Mutational analysis of a minibinder against a CRM domain-containing protein

The site on this CRM domain-containing protein posed a problem of mixed chemistry: basic side chains, neutral polar groups and aliphatic surface lay close together across helices, strands and loops. A binder covering such a surface must compensate for the water it strips from polar groups. All structures and binding effects described here, however plausible, were computed rather than measured.

Target sequence: MSLTSKQRAFLNSQAHTLKPIIQIGKNGLNDQIKTSVRQALDARELIKVTLLQNTDENIHEVAEILEEEIGVDTVQKIGRILILFKQSSKKENRKISKKVKEI

Starting binder sequence: SKDFYVVLFDMLEAVHDVFEKPSKRKAVRKLIVKAAGKLSKKDAEKIKNASDEDFMETVLLIFRKGGDKKLVEEVHKEAKKLQ

Modelled complex:
Amino acid sequence: MSLTSKQRAFLNSQAHTLKPIIQIGKNGLNDQIKTSVRQALDARELIKVTLLQNTDENIHEVAEILEEEIGVDTVQKIGRILILFKQSSKKENRKISKKVKEI
Amino acid sequence: SKDFYVVLFDMLEAVHDVFEKPSKRKAVRKLIVKAAGKLSKKDAEKIKNASDEDFMETVLLIFRKGGDKKLVEEVHKEAKKLQ
Repeated sequence: MSLTSKQRAFLNSQAHTLKPIIQIGKNGLNDQIKTSVRQALDARELIKVTLLQNTDENIHEVAEILEEEIGVDTVQKIGRILILFKQSSKKENRKISKKVKEI
Repeated sequence: SKDFYVVLFDMLEAVHDVFEKPSKRKAVRKLIVKAAGKLSKKDAEKIKNASDEDFMETVLLIFRKGGDKKLVEEVHKEAKKLQ
């Protein structure tokens, strides 16, 4: 259930080149953004989310809400960037989680 | 055979790559306005009026709601050409 240090290191290495396809701006962590995070994780399992400078959101609170409401694993918090992991509900999309399980 | 959300987020990544380059921002905005217009005139206006800070969120919400996989694939292809 919780990620080991080796699994986190693997996920961080995979996340290095990711682009922040979800950005949280002045409208904050709203329901449409939460839906997008859920769908993005189901498609890709590992995503980078950025809190833009125009947001009033706190990165630690954003991570807690996403963990509680969506069941994500927060791989890393660095500056304004969240690295999030969740096994896809669709077997055909389970590329990263398959490798994580082997570690 | 890819699912819509896989194609959607692939497209968004390609658009983000182009949009983060100031010299290419105008071109990708034109592409997105044209593509959004195929969904509705109102959607094209939303992209036209989006600030640089709001642009990517606006693109995400419009094309997710639009649900047109073929259009998203076309946008992905055109965005790759701008890279």

The 83-residue binder approached the site mainly through helices 1 and 4. Each variant was made from, and compared with, the best design so far, termed the incumbent. Mutated positions always belong to the binder, and mutations were carried forward only where stated.

(1) S23E altered a helix 2 serine with no lasting target contact. Its predicted effect on binding was favorable, and the variant became the incumbent. The glutamate made no lasting contact either, and binder R64 lost a hydrogen bond to the backbone of target Q32, so the contacts did not explain the gain.

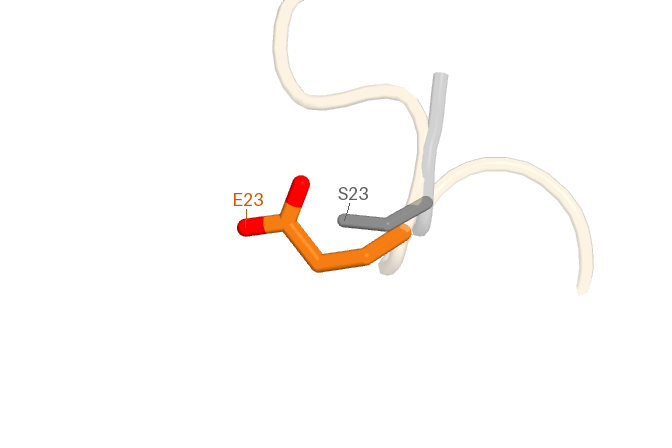
S23E, with the old side chain gray and the new one orange; target residues, blue in close-ups, are too distant to appear. Throughout, dashed lines are the polar contacts of just the one model drawn; some don't hold up in repeat predictions, and the text doesn't count them.

(2) E57Q neutralized a helix 4 glutamate that rested against target I33. Predicted binding was essentially unchanged. The glutamine kept that contact and hydrogen-bonded to the backbone of target Q23, a gain perhaps offset by lost packing between binder D17 and target K19.

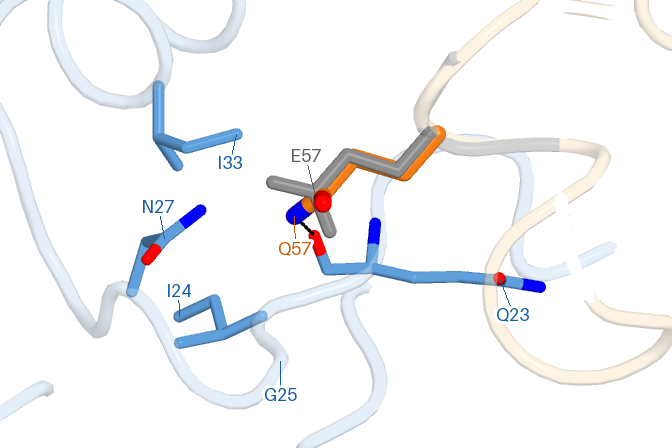
E57Q beside target Q23, G25 and I33.

(3) D3L, L12P and E20R changed a loop aspartate paired with target K90 and two helix 1 residues, which respectively grazed target I21 and paired with target K19. The variant was predicted to bind far more loosely than the incumbent. No reliable bound arrangement emerged. Disrupted salt bridges and a helix-breaking proline were plausible but inseparable causes.

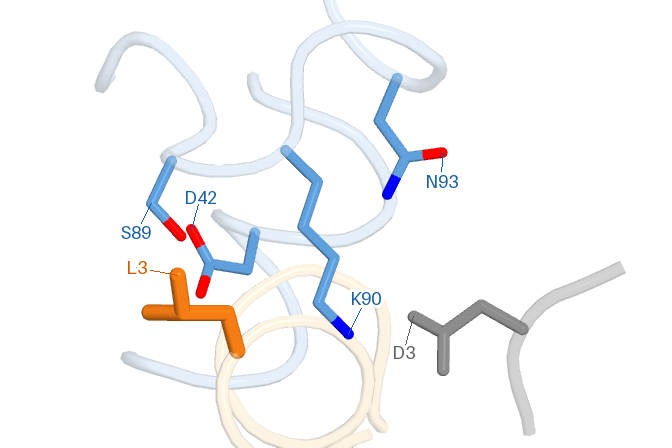
D3L, overlaid on the incumbent's pose, near target D42, K90 and N93.

(4) L60N replaced a helix 4 leucine lying against target S36. In the model, this mutation disfavored binding. The asparagine hydrogen-bonded to S36, but binder R64 lost its own bond to that serine and binder E20 its salt bridge to target K19. In this background, the new bond apparently did not cover the losses.

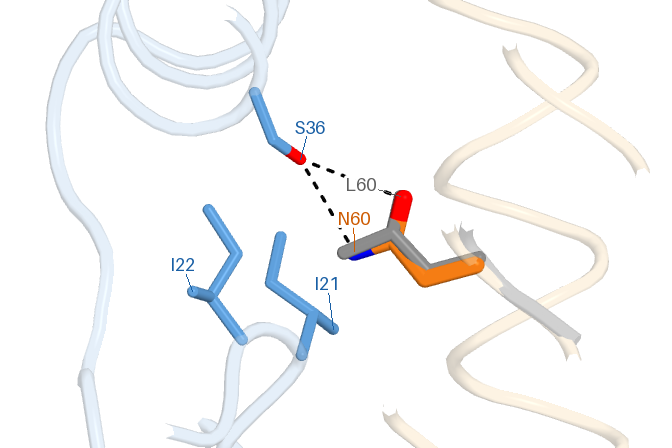
L60N with target I21, I22 and S36.

(5) E57K, L60F and R64K changed helix 4 residues that touched target I33, S36, and both T35 and S36, respectively. The variant was computed to be a far worse binder than the incumbent and could not be placed with confidence. Charge reversal at position 57 or added bulk at 60 may have contributed.

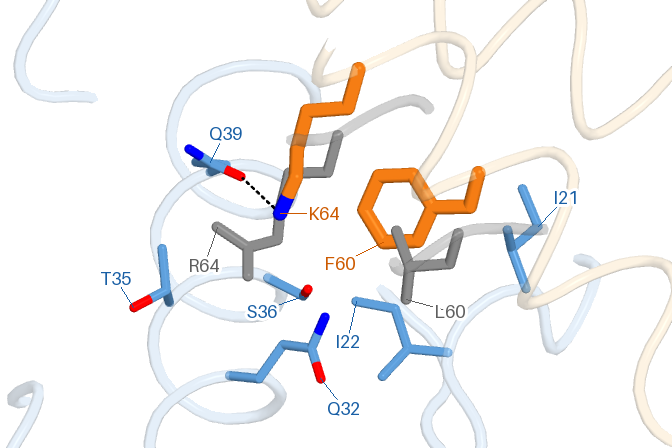
R64K and L60F near target I22, Q32, T35 and S36.

(6) V6N, E13V and E53L replaced a valine touching target A43, a glutamate engaging target K19 and R44, and a glutamate against target N54. The modelled variant seemed to bind less strongly than the incumbent. Binder N6 made a backbone hydrogen bond to target R44, and binder L53 reached target L52. Loss of the position 13 salt bridge to R44 was one possible cause.

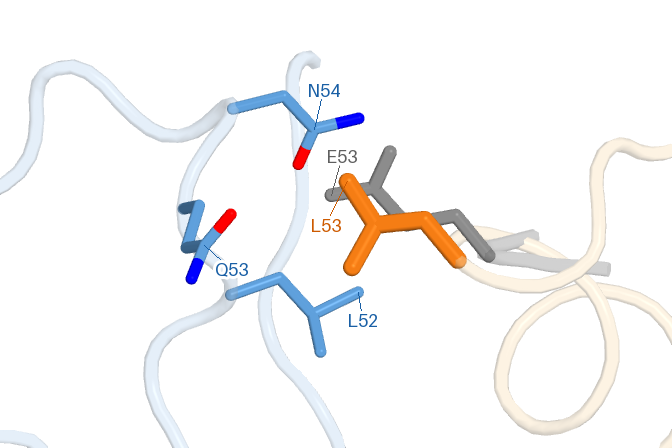
E53L beside target L52, Q53 and N54.

(7) F9A, E53D and E57A shortened a helix 1 phenylalanine nestled among target I21, I22, Q39, A40 and R44, and glutamates touching target N54 and I33. The prediction was strongly unfavorable, with no dependable complex. Removing the ring probably left a gap, although the other mutations could have shared responsibility.

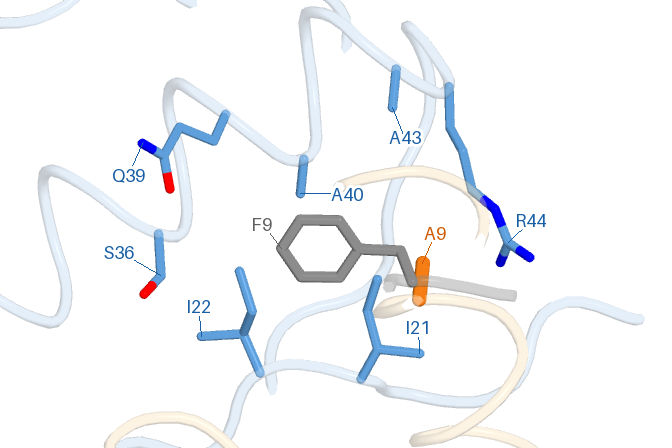
F9A among target I21, I22, Q39, A40 and R44.

(8) R64L replaced a helix 4 arginine that lay against target T35 and S36 and hydrogen-bonded to the latter. It greatly helped predicted binding, and the variant became the incumbent. The leucine covered target Q32, T35 and S36, while binder F9 gained contacts with target S36 and R44. A compact nonpolar side chain probably fitted this helical surface without the cost of burying a charge.

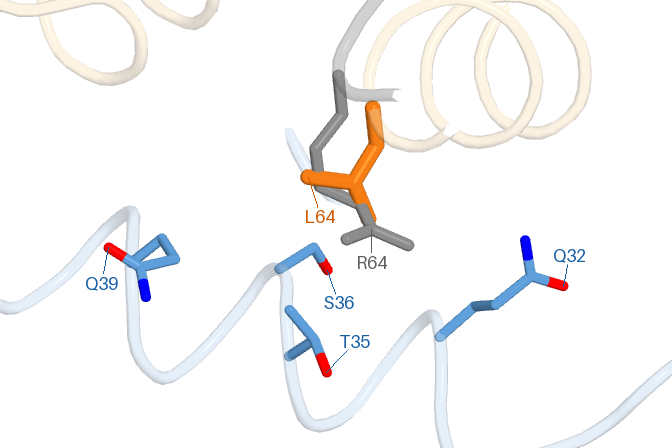
R64L against target Q32, T35, S36 and Q39.

(9) E57Q recurred, with the glutamate now hydrogen-bonded to the backbone of target G25. Binding was expected to be looser than the incumbent's. The glutamine instead engaged the backbone of target Q23 and touched target I33, while binder M56 lost its packing against Q23. Giving up the G25 bond may explain why a formerly neutral mutation now carried a cost.

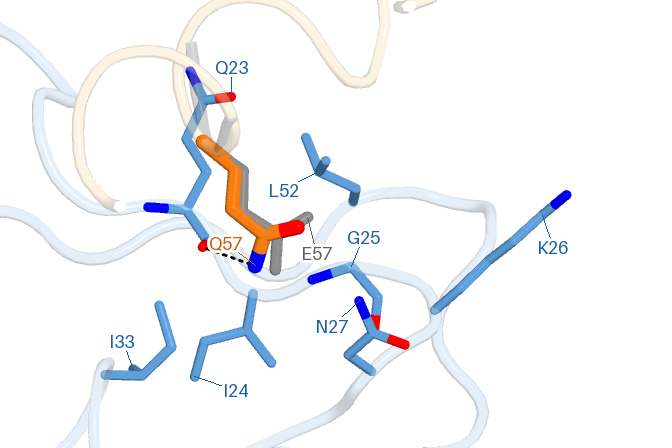
E57Q with target Q23, G25, K26 and I33.

(10) H16Q replaced a helix 1 histidine resting on target K19 and P20. This mutation strongly disfavored binding in the model. The glutamine hydrogen-bonded to the P20 backbone, but binder E13, E53 and M56 also lost contacts. Here the new bond was apparently a poor substitute for the ring's packing.

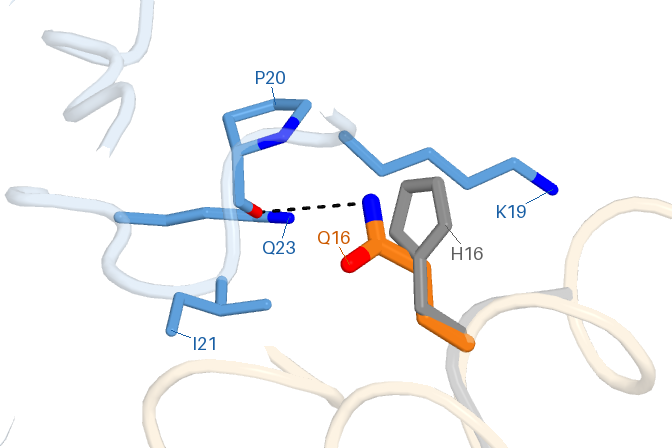
H16Q near target K19, P20, I21 and Q23.

(11) H16Q, E57Q and L60N together changed residues contacting target K19 and P20, the G25 backbone, and I22 and S36, respectively. The variant was predicted to be a better binder and became the incumbent. Binder Q16 hydrogen-bonded to target P20 and Q23, binder Q57 to target Q23, and binder N60 to target S36. Each mutation had been unfavorable alone in some background, suggesting that the amides cooperated, perhaps by converging on Q23.

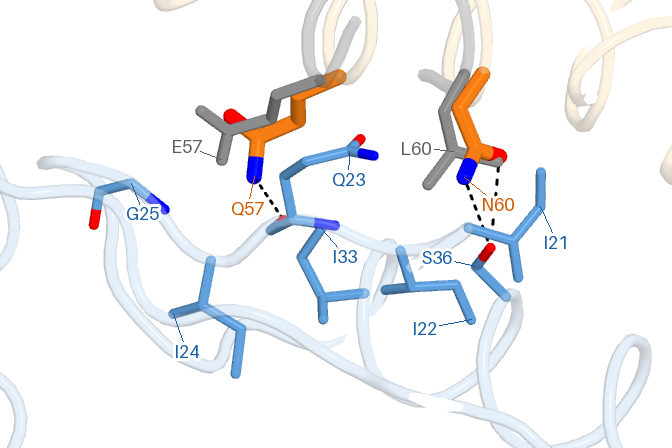
E57Q and L60N with target I22, Q23, I33 and S36.

(12) F9M, M56Q and L61F altered the ring lodged between target I21 and A40, a methionine grazing target Q23, and a leucine on target Q32 and I33. The modelled variant appeared to bind far less strongly. Binder Q56 settled against Q23, but M9 no longer reached target I22 or Q39, and F61 missed target I33. Poorer nonpolar fit at either position was a plausible cause.

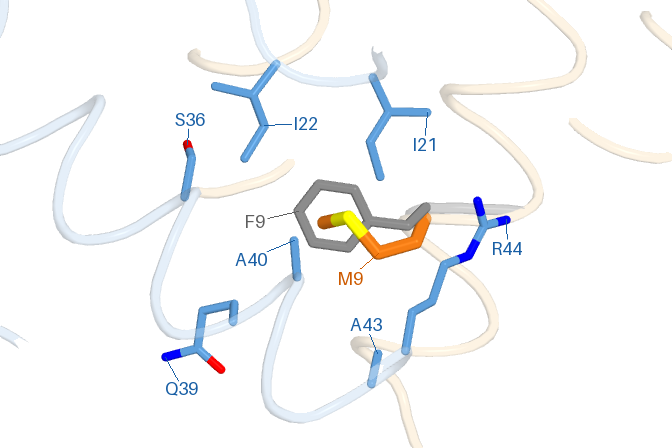
F9M among target I21, I22, Q39, A40 and R44.

(13) Q16T shortened the glutamine bonded to target Q23 and the P20 backbone. Its predicted effect was neutral. Threonine only brushed target K19 and P20, but binder E13 and D17 gained packing against K19, possibly compensating for the lost bonds.

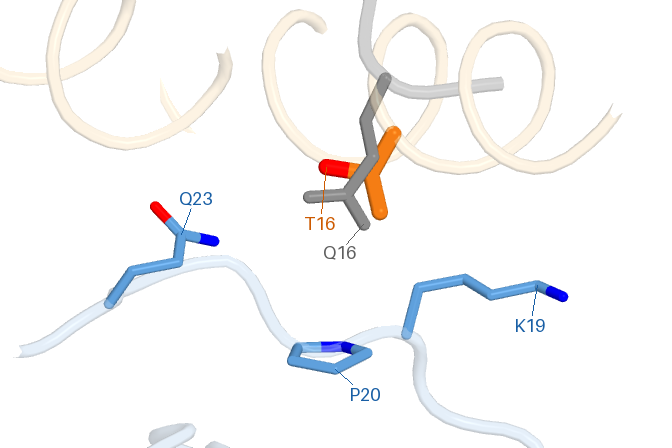
Q16T beside target K19, P20 and Q23.

(14) F9I, D54T and N60S changed the ring contacting target I21, A40 and their neighbors, and residues hydrogen-bonded to target N54 and S36. Together they severely hurt predicted binding, leaving no credible placement. Branched isoleucine may have filled the ring's space poorly, but its effect was not isolated.

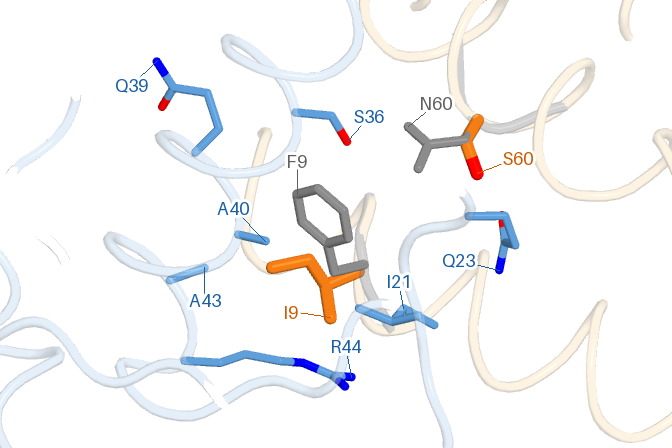
F9I and N60S, overlaid on the incumbent's pose, near target I21, S36 and A40.

(15) F9K changed only the phenylalanine held by target I21, I22, Q39, A40 and R44. Binding was predicted to be far looser, and no trustworthy complex was obtained. A flexible cation was presumably ill suited to a largely nonpolar patch beside an arginine.

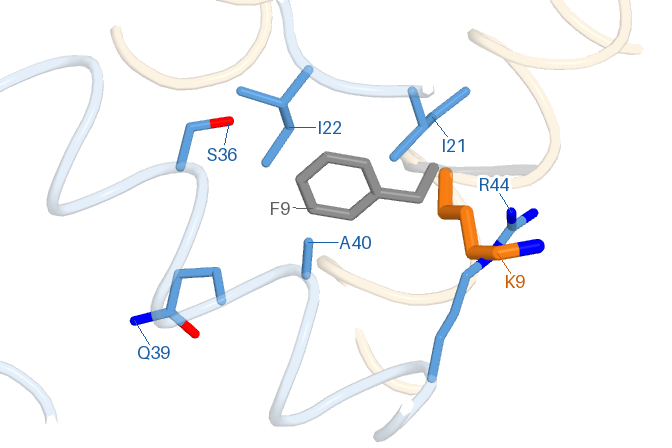
F9K, overlaid on the incumbent's pose, among target I21, I22, A40 and R44.

(16) L61E replaced the helix 4 leucine on target Q32 and I33. The mutation strongly disfavored computed binding. Glutamate hydrogen-bonded to target N30 and Q32 but left I33, and binder Q57 lost its bonds to target Q23. The new polar contacts apparently could not replace nonpolar cover of I33.

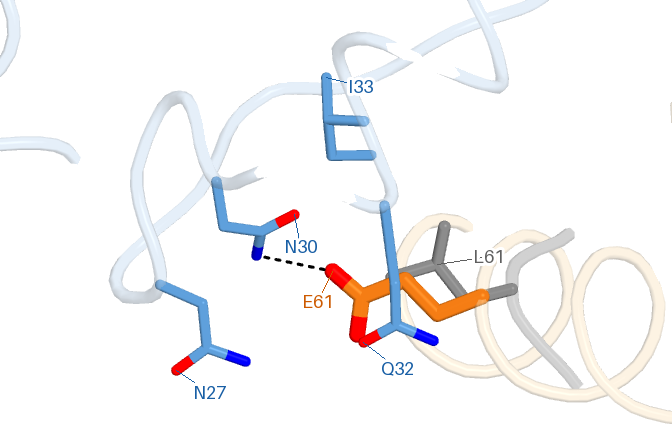
L61E near target N27, N30, Q32 and I33.

(17) Q57D replaced the glutamine that hydrogen-bonded to target Q23 and lay against target I33. The variant was predicted to be a far worse binder. Aspartate scarcely reached either residue, probably because it was shorter and had no side-chain donor for the target backbone.

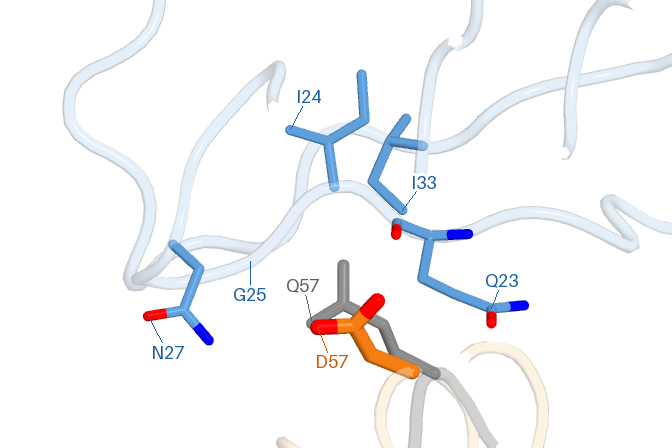
Q57D with target Q23, G25 and I33.

(18) L64Y replaced the leucine contacting target T35 and S36. The variant seemed, in the model, to bind much less strongly. Tyrosine retained only T35, and binder Q16 lost its bond to target Q23, suggesting that the larger ring fitted poorly against the target helix.

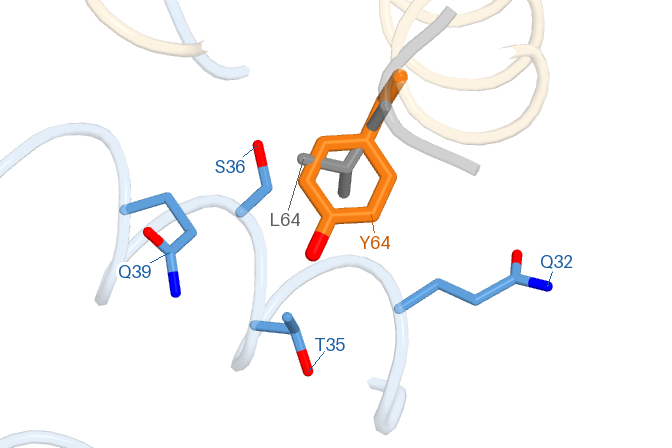
L64Y beside target Q32, T35, S36 and Q39.

(19) Y5N replaced a helix 1 tyrosine leaning on target Q39. The predicted effect was neutral, and the incumbent stood. Asparagine kept the contact and added a hydrogen bond, while binder D3 gained contacts with target K90 and N93. The aromatic ring thus appeared dispensable.

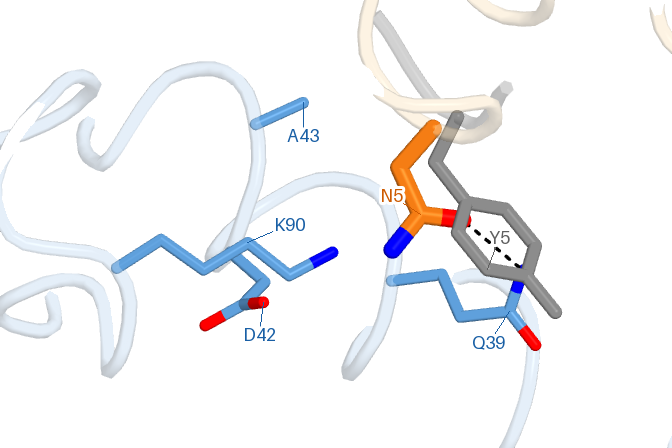
Y5N near target Q39, D42, A43 and K90.

The best design overall was variant 11, which carried H16Q, S23E, E57Q, L60N and R64L and was predicted to bind far better than the starting design.

Final binder sequence: SKDFYVVLFDMLEAVQDVFEKPEKRKAVRKLIVKAAGKLSKKDAEKIKNASDEDFMQTVNLIFLKGGDKKLVEEVHKEAKKLQ

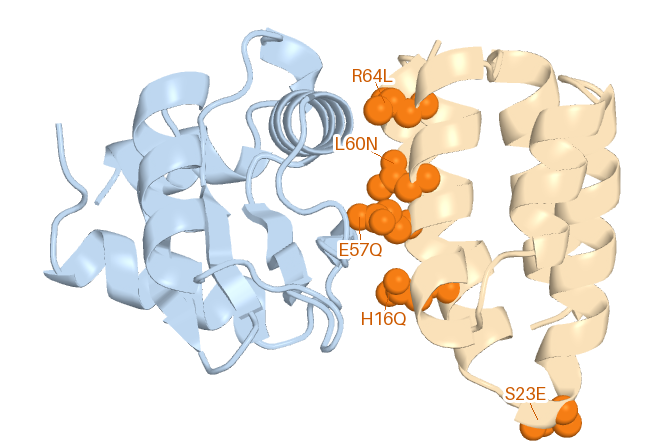
The final complex, with the target pale blue, the binder pale orange and side chains differing from the start as orange spheres.

The predictions favored a nonpolar core of binder F9 against target I21, I22 and A40, binder L61 on target Q32 and I33, and binder L64 on target T35 and S36. Around it, they favored amides introduced together at binder positions 16, 57 and 60, directed at target P20, Q23 and S36, although threonine was then tolerated at 16. Glutamate at binder position 23 was favored for no evident reason. Acidic binder residues faced the target's basic groups (D3 to K90, D10 and E13 to R44, D17 and E20 to K19), but none of these was tested alone.

The predictions argued against lysine at binder position 9, glutamate at 61, aspartate at 57, arginine or tyrosine at 64, and introducing the three amides singly. Every variant that gave up the F9 ring was predicted to bind far more weakly.